A tryptophan, carrying the largest ring system of any amino acid, sits in a loop at the binding site of our target, a DUF1273 domain-containing protein from Eubacteriales. The site combines loops rich in glycine and proline with helices that present charged, polar and aromatic side chains. Facing it is a minibinder of 76 residues. Nothing here is measured in an assay: every structure and every effect on binding is a model's prediction.

Target sequence: MKITCCFTGHRSISPNVKKKIEKRFENEIIHLVDQGVTTFLCGGALGFDTLAAHCVLRLKQHYPQVQLWLVLPCRNQAEGWAESDRVVYDQIKRQADRVIYTSDTYWPGCMHKRNRFLADHSYWCICYLNQPGGGTRYTVETCLQKGVRVINLADETPSRGDQ

Starting binder: MTQEEYYFLRDLAHLELVLKERGIKNPSPAMREALRLAVRIMRTDSEKEGKRAKKRIEEIAEENGIDVKDIFSVID

Modelled complex:
């Protein structure tokens, strides 16, 4: 119940944004772990999802209760990706504690079905949303509709004292 | 109105807002029909229904001179 956090964010985030938010992102994850969160659901997409997966995998080295679960929209999500991106995707899959596929193969709604699964199975959501449209907006709104607690890294930093 | 009808209309309004921000302020009846099908794609758990809706959008776009990218990029 209160042990699960999902991630949602844009498929393209600049290196400057990654640098800016990465420390706060890790701190938000640690804060949730301190509250008893163990299970992190990641969609496995490029951009924010990849950053999130890497953050969780680093923290697993220090928090053995932490699990990374990949919730993938289809078995061929990375089809057509650049080779370097596929290598990273496969590395993340090998290190995940569980891999869930919400559809077998791509179809023109499978990403949104995966996103509903994230919202349906999470108490928390850490996101990066600064655009009015797209799958990230849809997922965040679905989370809010379902009472999921949303932490948007695009908002100004809370007053908790970490940089 | 039912809860499902409410959420469908909310999602549709969101897509219309995205089109407006891209300079498409008064979508044609054909474009509006395509947007309703796009919302169905966003909301369905059925691969068959999603594929059928995509095909219908492509037909509407061809019949009306609409660039399918204007429709599919809204839900991407």
């Amino acid at each position: 119940m209160k042990i699960t956090c999902c991630f949602t964010g844009h498929r393209s985030i600049s290196p400057n944004v990654k640098k800016k938010i990465e420390k706060r992102f890790e701190n938000e994850i640690i804060h949730l772990v301190d509250q008893g969160v163990t299970t992190f659901l990641c969609g496995g997409a490029l951009g924010f999802d990849t950053l999130a997966a890497h953050c969780v995998l680093r923290l697993k080295q220090h928090y053995p209760q932490v699990q990374l679960w990949l919730v993938l929209p289809c078995r061929n999500q990375a089809e057509g990706w650049a080779e370097s991106d596929r290598v990273v995707y496969d590395q993340i899959k090998r290190q995940a504690d569980r891999v869930i596929y919400t559809s077998d193969t791509y179809w023109p709604g499978c990403m949104h079905k995966r996103n509903r699964f994230l919202a349906d199975h999470s108490y928390w959501c850490i996101c990066y949303l600064n655009q009015p449209g797209g799958g990230t907006r849809y997922t965040v709104e679905t989370c809010l509709q379902k009472g999921v607690r949303v932490i948007n890294l695009a908002d100004e930093t809370p007053s908790r004292g970490d940089q | 109105m039912t809860q499902e009808e409410y959420y469908f209309l909310r999602d549709l309004a969101h897509l219309e807002l995205v089109l407006k921000e891209r300079g498409i302020k008064n979508p044609s009846p054909a474009m509006r029909e395509a947007l309703r099908l796009a919302v169905r794609i966003m909301r369905t758990d059925s691969e068959k229904e999603g594929k059928r809706a995509k095909k219908r959008i492509e037909e509407i776009a061809e019949e009306n001179g609409i660039d399918v990218k204007d429709i599919f990029s809204v839900i991407d």

At the start, the binder's first helix lies against the target's Pro132, Arg137 and Gln145. Its second helix and the following loop meet Trp107, Pro108, His112, Lys113, Arg116 and Tyr138. The third helix also rests on Trp107 and Pro108, and the binder's tail reaches His112 and Gly135. Residues numbered above 100 always belong to the target. Each design is made from, and compared with, the best so far, which we call the parent sequence.

What happens if the starting binder receives V18F and E21I in its first helix and M42Y in its second?

Prediction: Predicted binding is far weaker. In the parent sequence, Val18 grazes Pro132 and Gly133, Glu21 rests on Pro132, and Met42 lies against His112 and Tyr138. The new design cannot be placed reliably on the target. The added aromatic rings may crowd the interface, but no single change can be blamed.

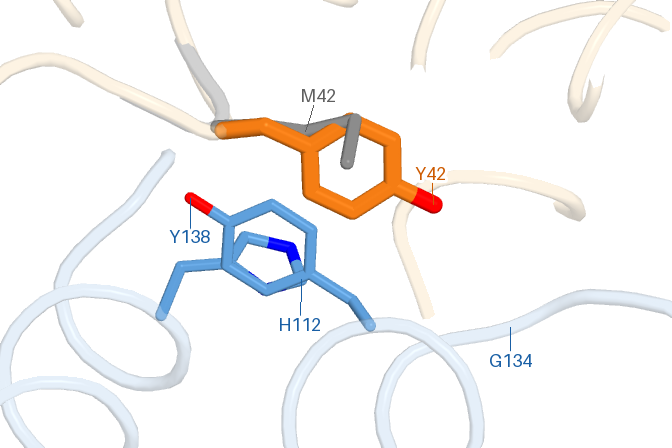
M42Y beside the target's His112, Gly134 and Tyr138, with the old side chain gray, the new one orange and target residues blue. These views use one predicted model apiece and draw its polar contacts as dashes; only those that persist from model to model count as bonds in the text.

How about D45F alone, in the loop after the binder's second helix?

Prediction: The predicted effect is strongly negative. Asp45 forms a salt bridge with Arg116 and leans on Lys113, whereas phenylalanine leaves the model without a trustworthy complex. A carboxylate suits these positive neighbours, and a large, uncharged ring probably cannot stand in for it.

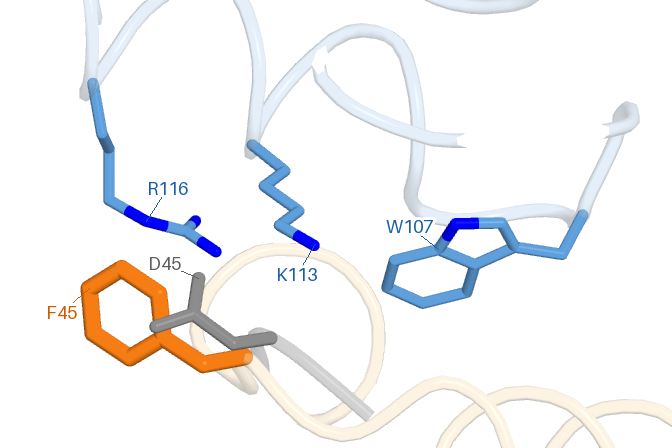
D45F with the target's Trp107, Lys113 and Arg116.

Suppose the first helix takes three amides, through Y7N, R10Q and H14N. What follows?

Prediction: The combination is predicted to boost binding, and it becomes the parent sequence. His14 lies against Arg137 and hydrogen-bonds to the backbone of Pro132, while Asn14 bonds to Glu141 instead. Asn7 only brushes Gln145, where the tyrosine sits snugly, and Gln10 gives up the arginine's faint contact with Glu141 and Gln145. An amide is a good donor for a carboxylate, so the new bond may help, though the changes share the credit. The binder's Asp11 now also lies near the similarly charged Glu141.

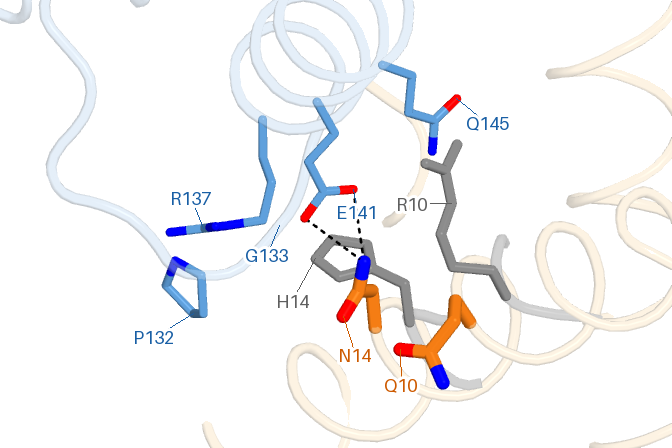
H14N and R10Q with the target's Pro132, Arg137, Glu141 and Gln145.

What do we get from N14H, together with D45E in the loop and G50D in the third helix?

Prediction: Predicted affinity is much lower. The parent sequence has Asn14 bonded to Glu141, Asp45 paired with Arg116, and Gly50 just reaching Trp107 and Pro108. No dependable arrangement emerges after the changes. Glutamate keeps the charge but alters the reach, and an aspartate needs room that glycine does not; either could matter, as could losing Asn14.

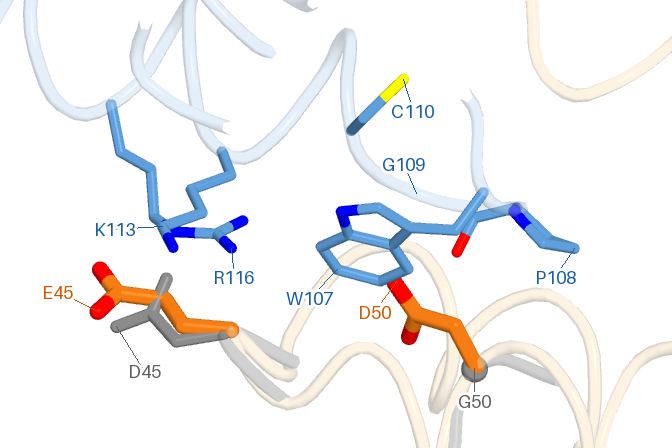
D45E and G50D laid onto the earlier pose, near the target's Trp107, Pro108, Lys113 and Arg116.

Where does S46V, in the same binder loop, leave us?

Prediction: Predicted binding is about the same, and the parent sequence keeps its serine. Either side chain only skims Trp107, so valine's extra nonpolar surface seems to find little use. Elsewhere, Lys51 settles against Pro108 and the backbone of Val74 bonds to that of Gly134, without evident benefit.

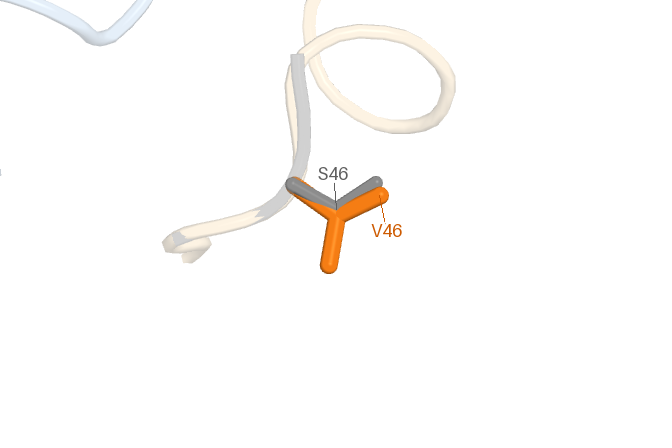
S46V, with no target residue close enough to be drawn.

Now take M42R, K51I and I75L, in the second, third and fourth helices. How does this design fare?

Prediction: It is far inferior by the score. Like methionine, Arg42 lies against His112 and Tyr138 with its backbone bonded to Arg116, and position 51 stays at the fringe of Trp107 and Pro108. Leu75 loses the isoleucine's backbone hydrogen bond to His112 and merely grazes Gly134 and Gly135. That loss may contribute, as may a new positive charge near Arg116.

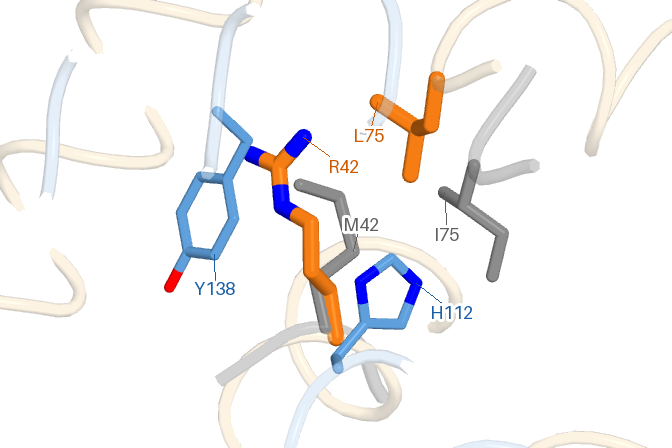
M42R and I75L with the target's His112 and Tyr138.

What does R43M do at the end of the second helix?

Prediction: It is predicted to diminish binding. Arg43 hardly engages Arg116 or Tyr138, while Met43 nestles against Tyr138 and makes a backbone hydrogen bond to Arg116. Glu21 also gains a salt bridge with Arg137, and Asp11 no longer sits close to Glu141. These contacts all look helpful and do not explain the result, a reminder that a richer interface need not rank higher.

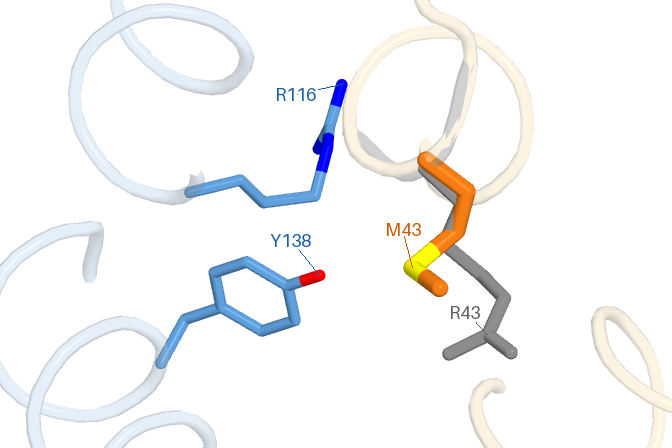
R43M with the target's Arg116 and Tyr138.

And if R43M comes with E21Q in the first helix and K54Y in the third?

Prediction: Predicted binding is much weaker. Glu21 and Lys54 rest on the target's Pro132 and Pro108 respectively, but the altered binder finds no convincing position. Methionine at 43 is already unfavorable alone; what the lost charge at 21 and the ring at 54 each add is unresolved.

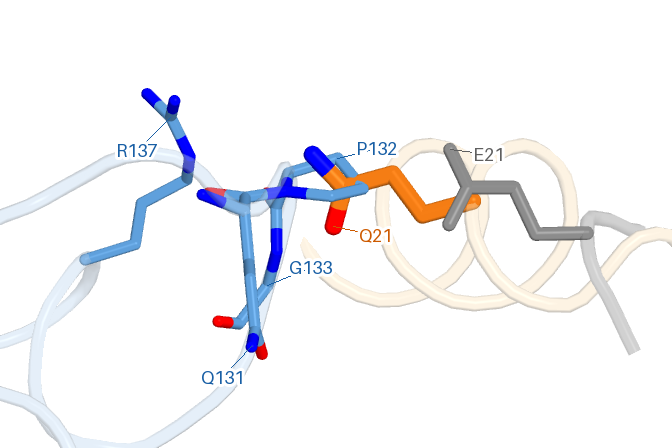
E21Q laid onto the earlier pose, near the target's Gln131, Pro132, Gly133 and Arg137.

What comes of D76E, at the binder's very last residue?

Prediction: The predicted effect is roughly neutral, and Asp76 stays. Both residues hydrogen-bond to Gly135, backbone to backbone. Since this bond uses no side-chain atoms, lengthening the acid by one carbon plausibly matters little.

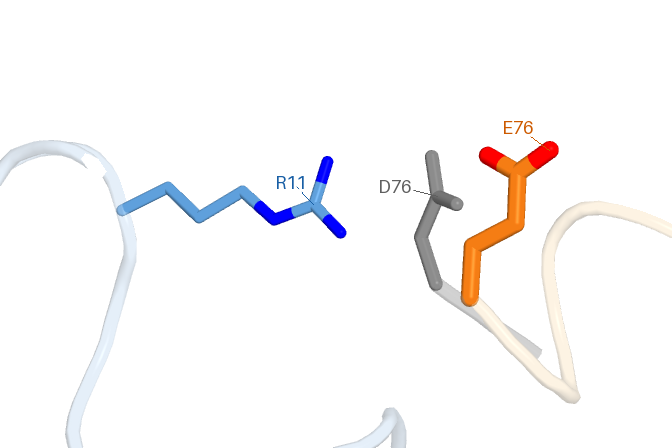
D76E with the target's Arg11.

Consider E21I in the first helix, M42T in the second and T44S in the loop. What would you expect?

Prediction: Together they are predicted to diminish binding sharply. Ile21 loses steady contact with Pro132, Thr42 keeps His112 but no longer lies against Tyr138, and Ser44 gives up the threonine's contact with Trp107. The backbone bonds from positions 42 and 44 to Arg116 survive, which suggests that they cannot compensate for lost side-chain packing.

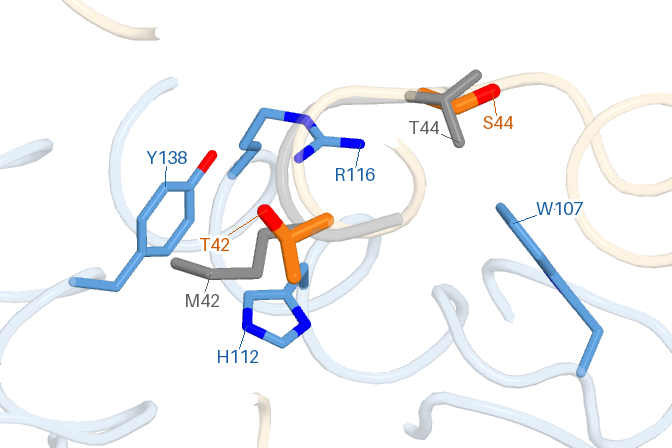
M42T and T44S with the target's Trp107, His112, Arg116 and Tyr138.

How do M42S, R43V and D45Y play out, where the second helix runs into the loop?

Prediction: Predicted affinity is far lower. The changes replace Met42, which covers His112 and Tyr138, the lightly engaged Arg43, and Asp45, the charged partner of Arg116. The resulting complex is too uncertain to read. Shortening the methionine and removing the acid are both plausible costs, though this design cannot separate them.

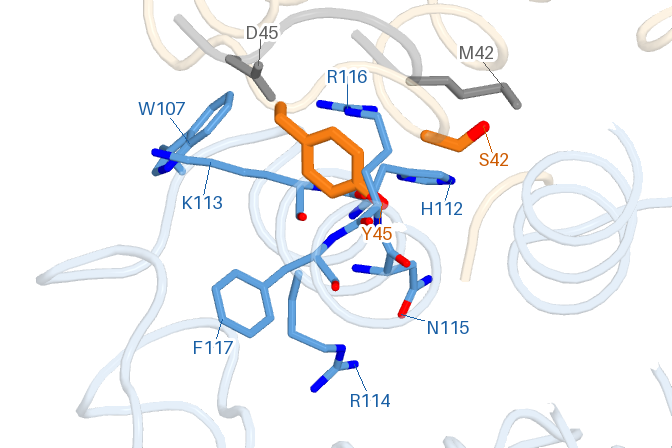
D45Y and M42S laid onto the earlier pose, near target residues including Trp107, His112, Lys113 and Arg116.

What about S46H in the loop, with V74L and I75K in the fourth helix?

Prediction: The predicted effect is heavily negative. Ser46 and Val74 only brush Trp107 and Gly134 respectively, while the backbone of Ile75 bonds to His112. After the changes, the model cannot settle on a placement. A charged lysine may fit poorly where isoleucine sits, but its companions could also be responsible.

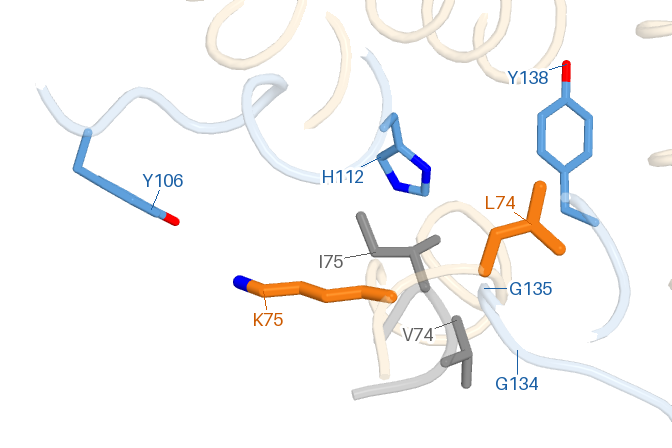
I75K and V74L with the target's Tyr106, His112, Gly134, Gly135 and Tyr138.

What happens with M42S on its own?

Prediction: Predicted binding is far weaker. Serine retains the contact with His112 and the backbone bond to Arg116, but loses the packing against Tyr138. A new hydrogen bond from Asn7 to Gln145 does not rescue it. Here the change is isolated, and we can infer that this spot favors a long, flexible, nonpolar side chain. That reading also fits the designs carrying threonine, tyrosine or arginine there.

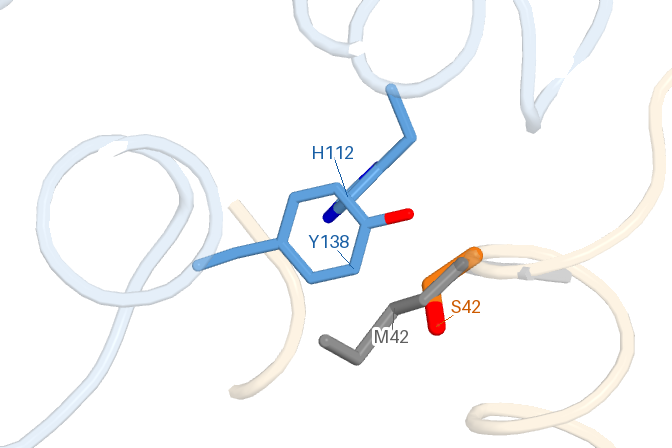
M42S with the target's His112 and Tyr138.

How does the third helix respond to K54R?

Prediction: Predicted affinity is essentially unchanged, so Lys54 remains. Arginine rests on Pro108 as lysine does, probably because both offer a stretch of hydrocarbon to the proline ring. Asn7 gains a hydrogen bond to Gln145 and Val18 closes against Pro132, with no clear advantage.

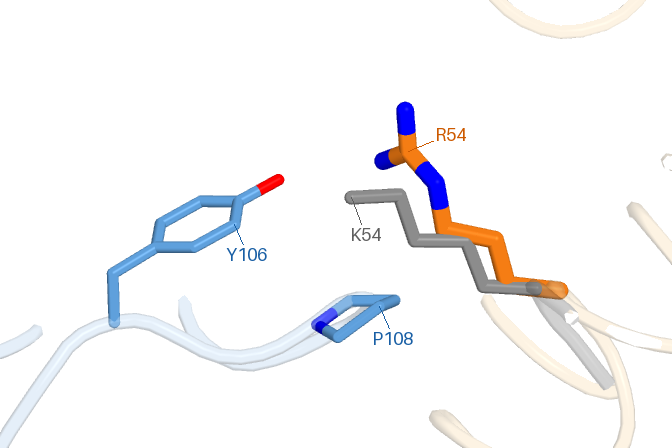
K54R with the target's Tyr106 and Pro108.

What is the effect of D11N, in the first helix?

Prediction: The predicted effect is positive, and Asn11 joins Asn7, Gln10 and Asn14 in the parent sequence. Asp11 lies against Tyr138 with its negative charge near Glu141. Asparagine keeps the shape and the tyrosine contact while dropping the charge, which likely relieves repulsion. Gln10 now rests on Glu141 too. Asn7 bonds to Gln145 and Val18 meets Pro132, but both contacts also appear with K54R, so they are less persuasive explanations.

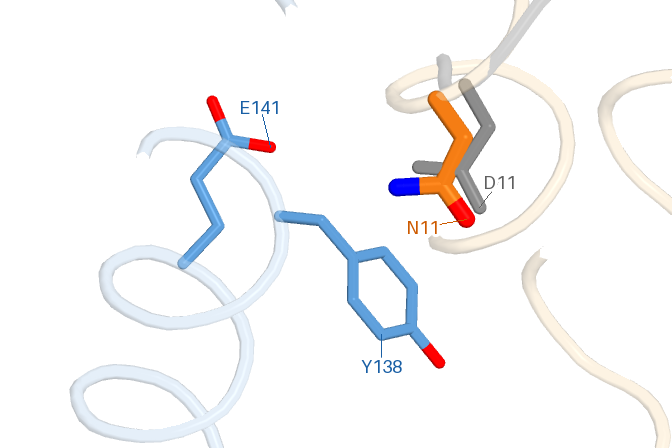
D11N with the target's Tyr138 and Glu141.

From this parent sequence, where do N14I and V18Y in the first helix and E47W in the third lead?

Prediction: The design is markedly inferior by the score. Beforehand, Asn14 bonds to Glu141, Val18 fits against Pro132 and Gly133, and Glu47 lies on Trp107; afterwards, no reliable complex is found. Isoleucine's side chain cannot hydrogen-bond and the large rings may not fit, though the share of each is unknown.

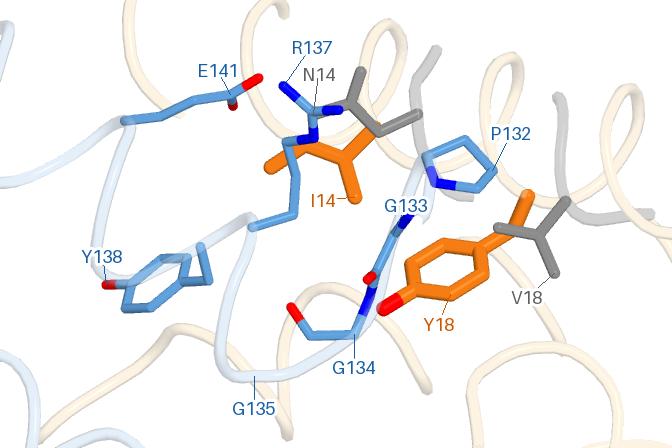
N14I and V18Y laid onto the earlier pose, near target residues including Pro132, Gly133, Arg137 and Glu141.

What does I75M bring to the fourth helix?

Prediction: Predicted binding holds about level, and Ile75 is retained. Methionine preserves the backbone hydrogen bond to His112, exchanging the isoleucine's packing on that residue for a backbone bond to Gly135. The loss and the gain may roughly cancel.

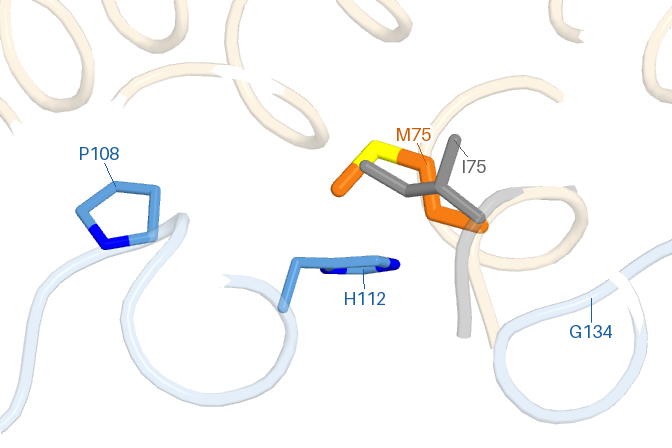
I75M with the target's Pro108, His112 and Gly134.

Suppose we combine L17P in the first helix, R43Y in the second and D76N at the tail. What then?

Prediction: Predicted affinity is much lower. Leu17 sits against Pro132, which Pro17 scarcely reaches. Tyr43 stays as marginal to Arg116 and Tyr138 as the arginine, and Asn76 keeps the backbone bond to Gly135. Elsewhere, Gln10 and Ile75 lose their packing on Glu141 and His112, and Met42 loses a backbone bond to Tyr138. Proline lacks the backbone hydrogen a helix needs and could cause such scattered losses, but it is not tested alone.

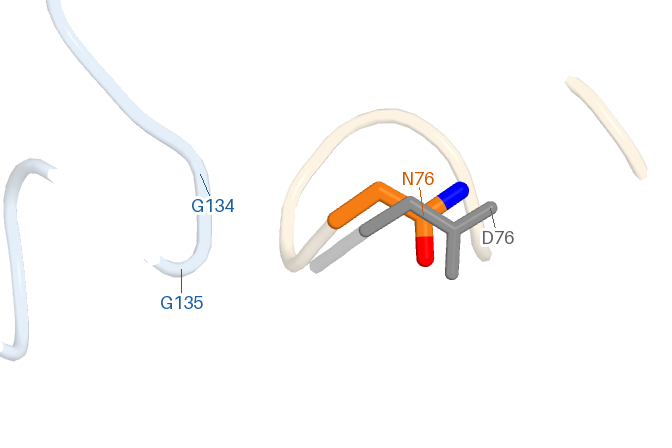
D76N with the target's Gly134 and Gly135.

How does the binder fare with V18T in the first helix, plus V74H and I75V in the fourth?

Prediction: These changes are predicted to diminish binding greatly. Val18 fits against Pro132 and Gly133, whereas Thr18 only grazes the glycine. Positions 74 and 75 lose steady contact with the target, including their backbone bonds to Gly134 and His112. The binder shifts, undoing the contacts of Gln10 and Asn14 with Glu141 and the backbone bond of Met42 to Tyr138. Even backbone bonds, it seems, depend on side chains that seat the binder in place.

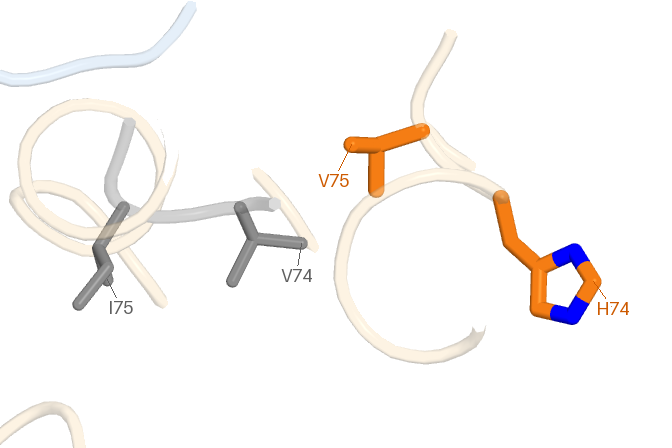
I75V and V74H, with the old binder laid onto the new pose and no target residue close enough to be drawn.

The best design overall carries Y7N, R10Q, D11N and H14N, all in the first helix. It is far superior to the starting binder by the score, and its interface is modelled with confidence.

Final binder: MTQEEYNFLQNLANLELVLKERGIKNPSPAMREALRLAVRIMRTDSEKEGKRAKKRIEEIAEENGIDVKDIFSVID

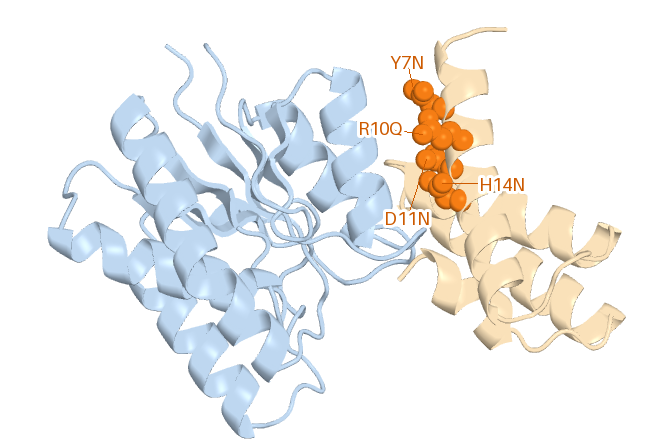
The whole final complex, with the target pale blue, the binder pale orange and the side chains that differ from the start as orange spheres.

So what does this target want from a binder? Along the first helix, the predictions favor neutral amides: Asn7 bonding to Gln145, Gln10 and Asn14 meeting Glu141, and Asn11 against Tyr138. Only at position 11 is the benefit shown by a single change. They also favor a long, nonpolar methionine at 42, spanning His112 and Tyr138, and an aspartate at 45 to pair with Arg116. Arginine is preferred to methionine at 43, for reasons the contacts leave open.

Around these positions, the modelled interface uses Leu17, Val18 and Glu21 against Pro132, Thr44 and Glu47 against Trp107, and Ile41 and Lys54 against Pro108. The backbone of binder residues 74 to 76 bonds to Gly134, His112 and Gly135. Valine at 46, arginine at 54, methionine at 75 and glutamate at 76 are each tolerated without clear gain.

The predictions argue against an acid at 11 beside Glu141, a short polar residue at 42, and an aromatic ring in place of Asp45. More tentatively, because the evidence comes from combined changes, they disfavor bulky rings at 18, proline within the first helix, and replacing Val74 and Ile75 together.